# Nanobody design against a DUF6974 domain protein

Target, a DUF6974 domain-containing protein from Alphaproteobacteria: MLVNFTSGVFRSEKEMELYQFRWSQVRDKYLPLLREQGLVRYAGMKIWNKHGKTQMGWLFEYSDPEAYKRCQSIFKEIEADMGDLELQLTAYRGVVIEDYDWKS

Starting nanobody (VHH), numbered sequentially along the chain: QVKLQESGGGLVQPGESLTLSCAVSVRLSSLRYSGWYRQAPGKQREMVASIFRTGTLIYLDSVKGRFTVSRDNTKNTVKLQMNSLKPEDTAIYYCNATRRVGGSLQTYWGQGTQVTVSS

All structures and binding outcomes here were computed predictions, and none was measured experimentally.

## The CDR loops and the target helices

Trial 1 made R32K+F52M+L105Y in the starting design, the first parent. In CDR1, Arg32 had formed salt bridges with target Glu77 and Asp81. Phe52 (CDR2) had rested on target Tyr30 and Glu77, and Leu105 (CDR3) on target Val26, Lys29 and Tyr30. The variant scored far below the parent and had no reliable pose. Lysine keeps arginine's charge but lacks its branched hydrogen-bonding tip, one possible cause.

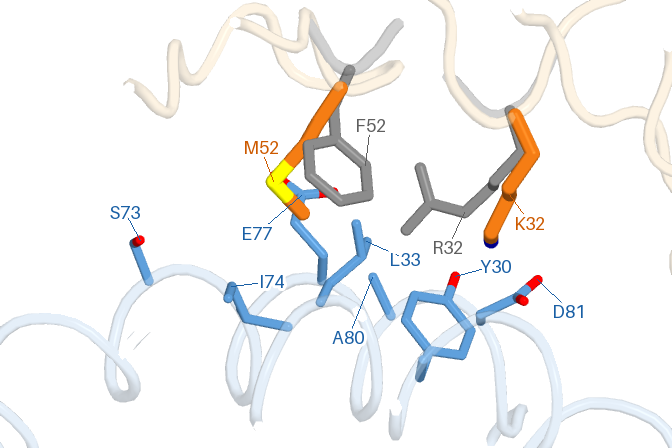
F52M and R32K superposed near target Tyr30, Glu77 and Asp81, with old side chains gray, new ones orange and target residues blue. These views use one predicted model apiece and draw its polar contacts as dashes; the discussion ignores those that don't recur across predictions.

Trial 2 was F52W+I58F+S104A. Beside Phe52 in CDR2, Ile58 had lain against target Leu33 and Ile74, while CDR3's Ser104 had met target Gln25. This was a large predicted loss, with no settled binding position. Two bulkier side chains may have crowded the hydrophobic patch.

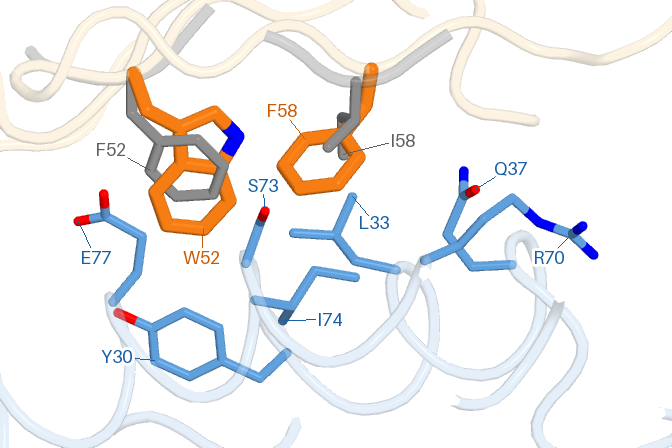
F52W and I58F with target Tyr30, Leu33 and Ile74.

Trial 3 combined T54S+Q106E+T107D. Thr54 in CDR2 had hydrogen-bonded to target Glu77; in CDR3, Gln106 had grazed target Lys29 and Thr107 had leaned on it. The variant scored about level with the parent, which was kept. Ser54 preserved the hydrogen bond, and neither new acid formed a salt bridge with Lys29.

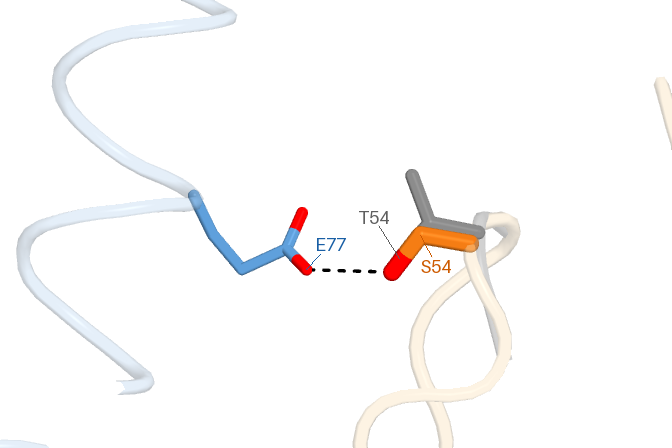
T54S beside target Glu77.

Trial 4 introduced Y33F+F52V+S104D. The binder's Tyr33 (CDR1) had touched target Leu33 and hydrogen-bonded to the target's Lys29 backbone, while Phe52 and Ser104 had supplied packing. The changes were predicted to impair binding severely. The pose shifted: Phe33 lay on target Val26, Lys29 and Tyr30, Val52 had no steady contact, and Asp104 brushed target Arg22. Valine was probably too short to replace the ring.

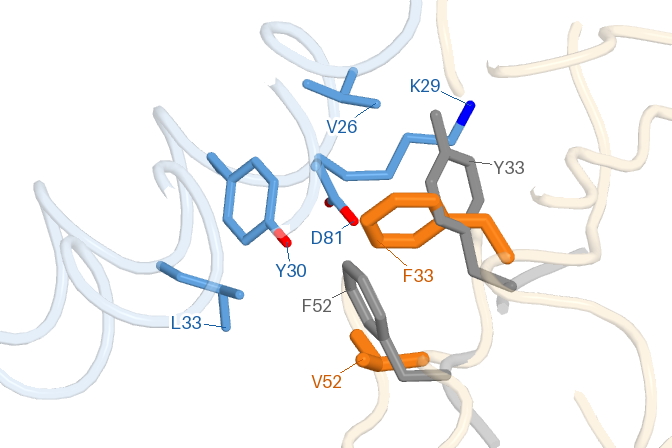
Y33F and F52V near target Lys29, Tyr30 and Leu33, with the old binder overlaid on the new pose.

Trial 5 was F52N+R100Y+Q106W. Arg100 in CDR3 had bound target Asp81 through a salt bridge and a backbone hydrogen bond; Phe52 had covered target Tyr30, and Gln106 had been peripheral. The variant was far inferior by the score and could not be placed confidently. Losing both a ring and a charge pair was a plausible reason.

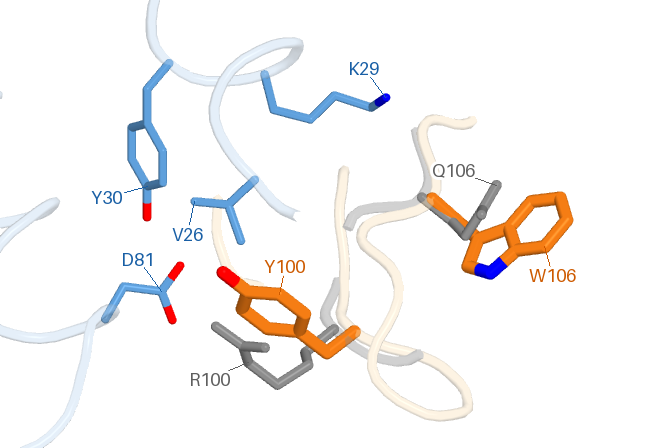
R100Y and Q106W superposed near target Lys29 and Asp81.

Trial 6 made S50A+G103A+L105I. Ser50 (CDR2) had only skimmed target Leu33, and Gly103 (CDR3) target Gln25 and Val26, whereas Leu105 had been packed against the helix. A large predicted loss followed, with no dependable pose. The contacts did not explain it, though isoleucine's different branching may have fitted poorly.

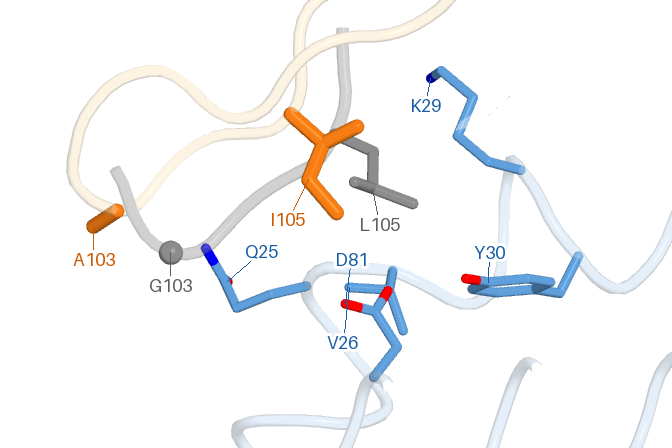
L105I and G103A superposed near target Gln25, Val26 and Tyr30.

## Around Glu77, Asp81 and Leu33

Trial 7, R32H+I58N+R100Y, replaced both arginines that had paired with target Asp81 and the isoleucine on target Leu33 and Ile74. It scored far below the parent, and its placement was uncertain. Largely neutral rings probably served the acidic patch poorly, as did a polar amide the hydrophobic one.

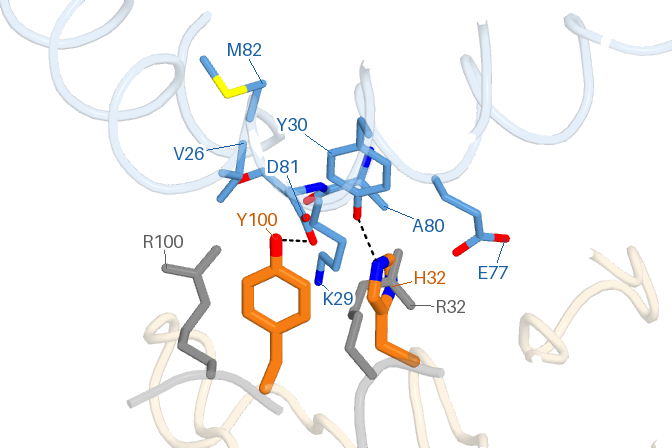
R32H and R100Y with target Glu77 and Asp81.

Trial 8 was F52Y+R100W+S104Q, at binder positions that had contacted target Tyr30 and Glu77, Asp81, and Gln25, respectively. Binding was predicted to be greatly impaired, and no clear pose emerged. Tryptophan could not form the salt bridge, and tyrosine's hydroxyl may have lacked room.

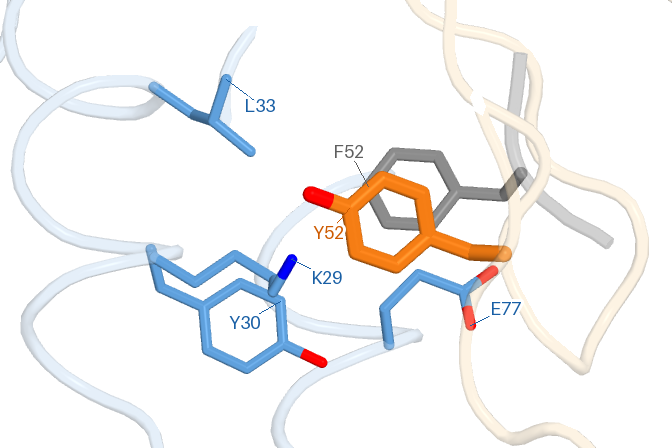
F52Y with target Tyr30, Leu33 and Glu77.

Trial 9 combined Y33Q+I58L+S104G. Binder Tyr33 had met target Leu33 and the Lys29 backbone, Ile58 target Leu33 and Ile74, and Ser104 target Gln25. The variant scored above the parent and replaced it, carrying all three changes forward. Gln33 hydrogen-bonded to and lay against Lys29, Leu58 kept both hydrophobic partners, and Gly104 made only faint contact. Framework residues Met47 and Leu60 gained packing on target Leu33 and Glu36, respectively. Smaller side chains may have let the binder settle closer, but no change was tested alone.

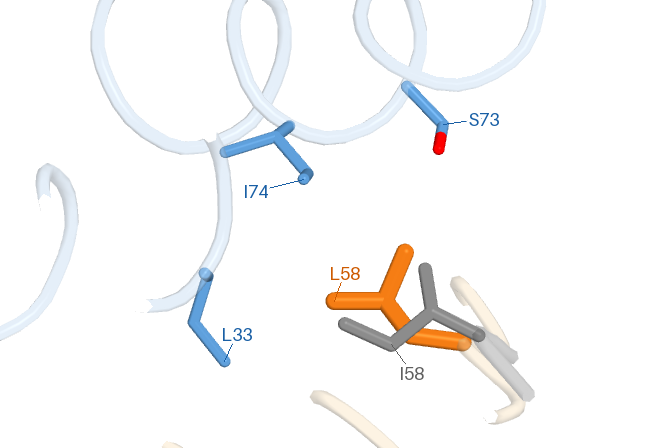
I58L with target Leu33, Ser73 and Ile74.

Trial 10 made R32K+F52Y+T56E in this new parent. Arg32, Phe52 and CDR2's Thr56 had all touched target Glu77, the threonine through a hydrogen bond. The result was a large predicted loss, without a trustworthy pose. The binder's Glu56 would likely have been repelled by that acid.

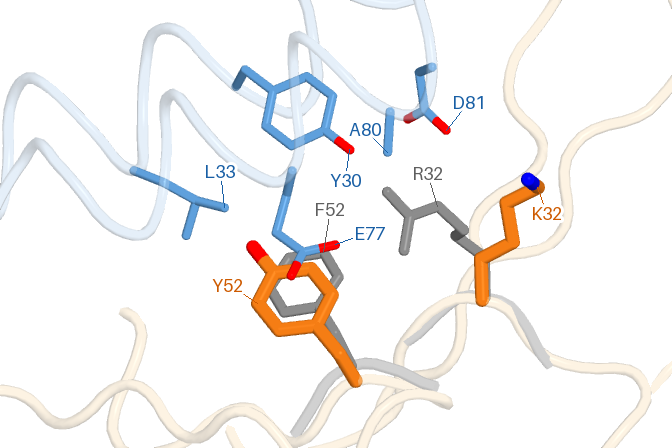
F52Y and R32K superposed near target Tyr30, Glu77 and Asp81.

Trial 11 was Q33W+T56N+R100D. Gln33 had hydrogen-bonded to target Lys29 and Thr56 to target Glu77, and Arg100 had paired with target Asp81. The variant was greatly inferior by the score and found no convincing position. Reversing the charge opposite Asp81 was one likely cause.

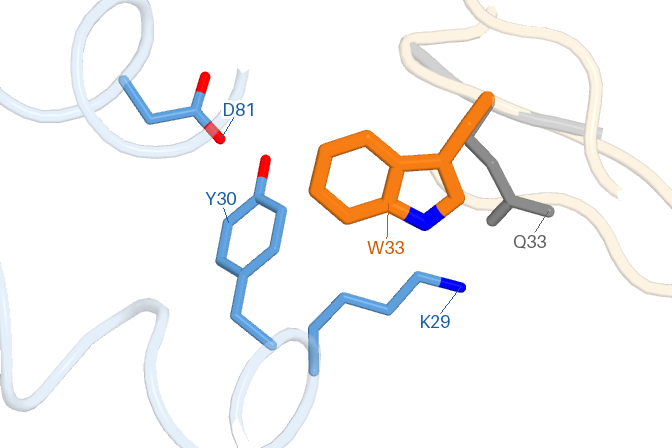
Q33W superposed near target Lys29 and Tyr30.

Trial 12 introduced R32M+F52P+R100P, exchanging the two arginines at the target's acidic patch and the ring on target Tyr30. It scored far below the parent, with its pose unresolved. None of the replacements could form a salt bridge, and the prolines may have distorted their loops.

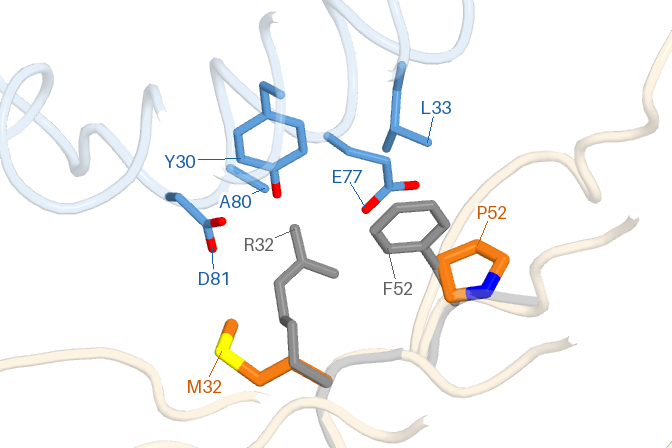
R32M and F52P superposed near target Tyr30, Glu77 and Asp81.

## CDR2 and CDR3 across Glu77, Gln25 and Lys29

Trial 13 was T54Q+L58F+L105Y. Thr54 had hydrogen-bonded to target Glu77, Leu58 had covered target Leu33 and Ile74, and Leu105 target Val26, Lys29 and Tyr30. The changes were predicted to impair binding sharply, leaving no reliable pose. All three added bulk, perhaps more than these sites could hold.

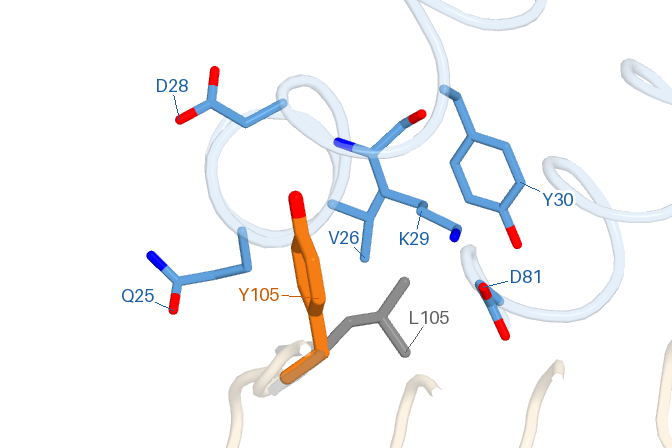
L105Y superposed near target Val26, Lys29 and Tyr30.

Trial 14 combined T54S+G103V+T107D. Thr54 had bonded to target Glu77, Gly103 had grazed target Gln25 and Val26, and Thr107 had no steady contact in this parent. The variant was superior by the score and became the parent. Ser54 kept the hydrogen bond, Val103 reached target Phe21 and Gln25, and Asp107 formed a salt bridge with target Lys29. T54S and T107D had brought no predicted gain in trial 3, which suggested a role for valine, but the parent and third change differed there.

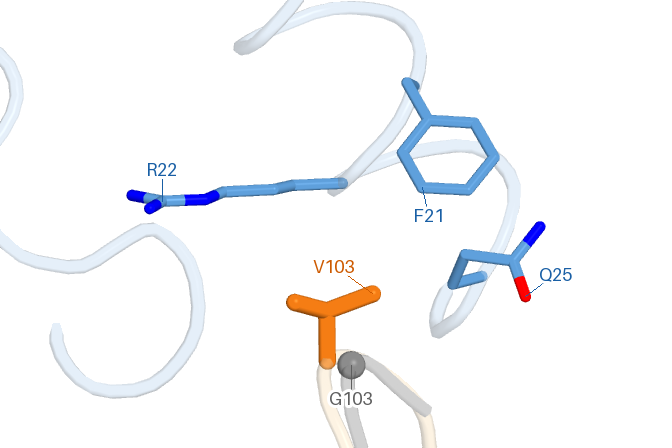
G103V with target Phe21, Arg22 and Gln25.

Trial 15 made R100A+G104D+D107G. Arg100 and Asp107 had formed salt bridges with target Asp81 and Lys29, respectively, and Gly104 had brushed target Gln25 and Val26. This was a heavy predicted loss, with uncertain placement. Removing both charge pairs probably loosened CDR3.

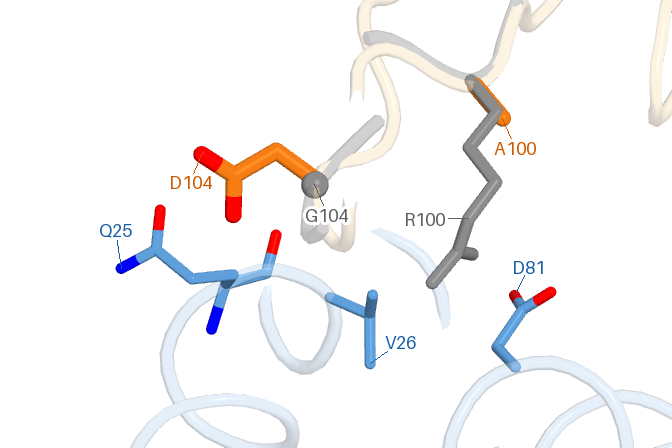
R100A and G104D superposed near target Gln25, Val26 and Asp81.

Trial 16 was R32S+T98K+G104A. Arg32 had bridged target Glu77 and Asp81, Thr98 (CDR3) had hydrogen-bonded to target Lys29, and Gly104 had made little contact. The variant scored far below the parent and lacked a settled pose. Serine gave up the salt bridges, and the binder's Lys98 may have repelled Lys29.

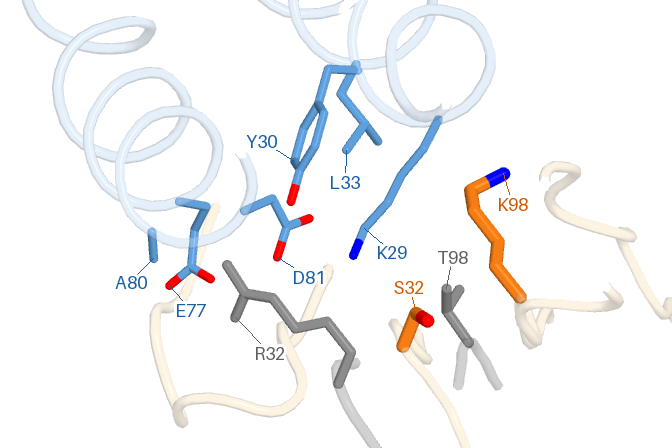
R32S and T98K with target Lys29, Glu77 and Asp81.

Trial 17 introduced S54R+N96R+G104S. Ser54 had hydrogen-bonded to target Glu77 and Asn96 (CDR3) to target Lys29, while Gly104 had skimmed target Gln25 and Val26. The variant was far inferior by the score. Arg54 lay on target Glu77 and Ala80, bonding to the glutamate through backbone, and Arg32 lost its salt bridge and hydrogen bond there. Arg96 and Ser104 hardly reached the target. The new Arg54 may have displaced Arg32 from Glu77.

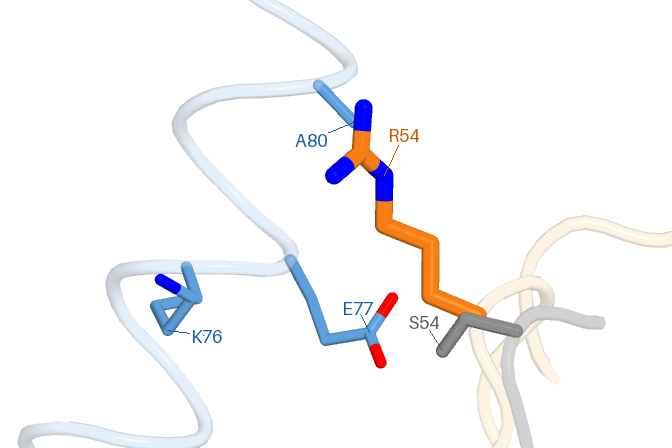
S54R with target Lys76, Glu77 and Ala80.

Trial 18 was T56Q+R100S+D107G. Thr56 had hydrogen-bonded to target Glu77, and Arg100 and Asp107 had paired with target Asp81 and Lys29. Binding was predicted to be greatly impaired, and no clear pose was found. As in trial 15, the loss of both CDR3 salt bridges was a likely cause.

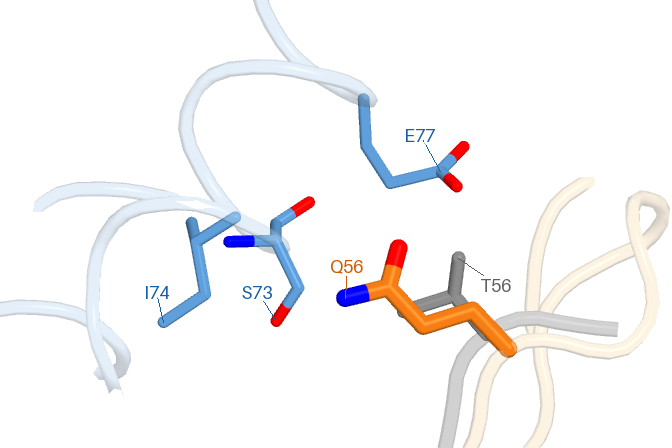
T56Q superposed near target Ser73, Ile74 and Glu77.

## The whole interface

The best design came from trial 14 and carried Y33Q+T54S+I58L+G103V+S104G+T107D. It scored far above the starting design, with a confidently predicted interface.

Final sequence: QVKLQESGGGLVQPGESLTLSCAVSVRLSSLRQSGWYRQAPGKQREMVASIFRSGTLLYLDSVKGRFTVSRDNTKNTVKLQMNSLKPEDTAIYYCNATRRVGVGLQDYWGQGTQVTVSS

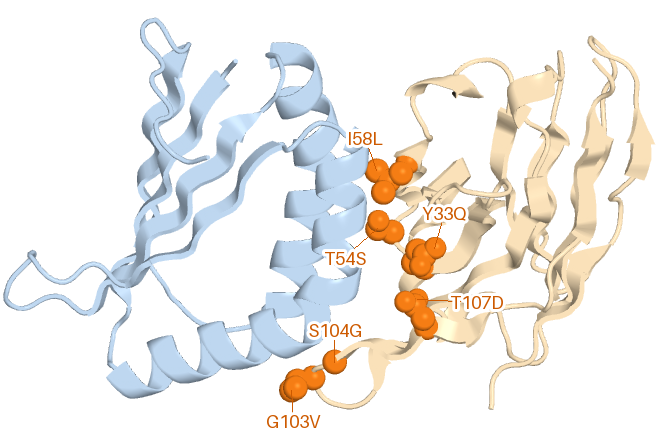
The final complex, with the target pale blue, the binder pale orange and side chains that differ from the start as orange spheres.

Because changes always came in threes, preferences at single positions were inferred. At target Glu77 and Asp81, the predictions favored Arg32 and Arg100, supported by small hydroxyl side chains at binder positions 54 and 56. They favored Phe52 on target Tyr30, Leu58 on target Leu33 and Ile74, and Leu105 on target Val26, Lys29 and Tyr30. Target Lys29 suited polar or acidic partners: Gln33, Asn96, Thr98 and Asp107. At the edges, Val103, next to a compact Gly104, covered target Phe21, while binder Met47 and Tyr59 used their backbones to hydrogen-bond to target Glu36 and Gln37.

Every variant that replaced Arg32, Phe52, Arg100 or Leu105 was a large predicted loss, even with similar side chains. The predictions also argued against aromatic rings at binder position 58, longer side chains at 54 and 56, acids facing target Glu77 or Asp81, and positive charges facing target Lys29.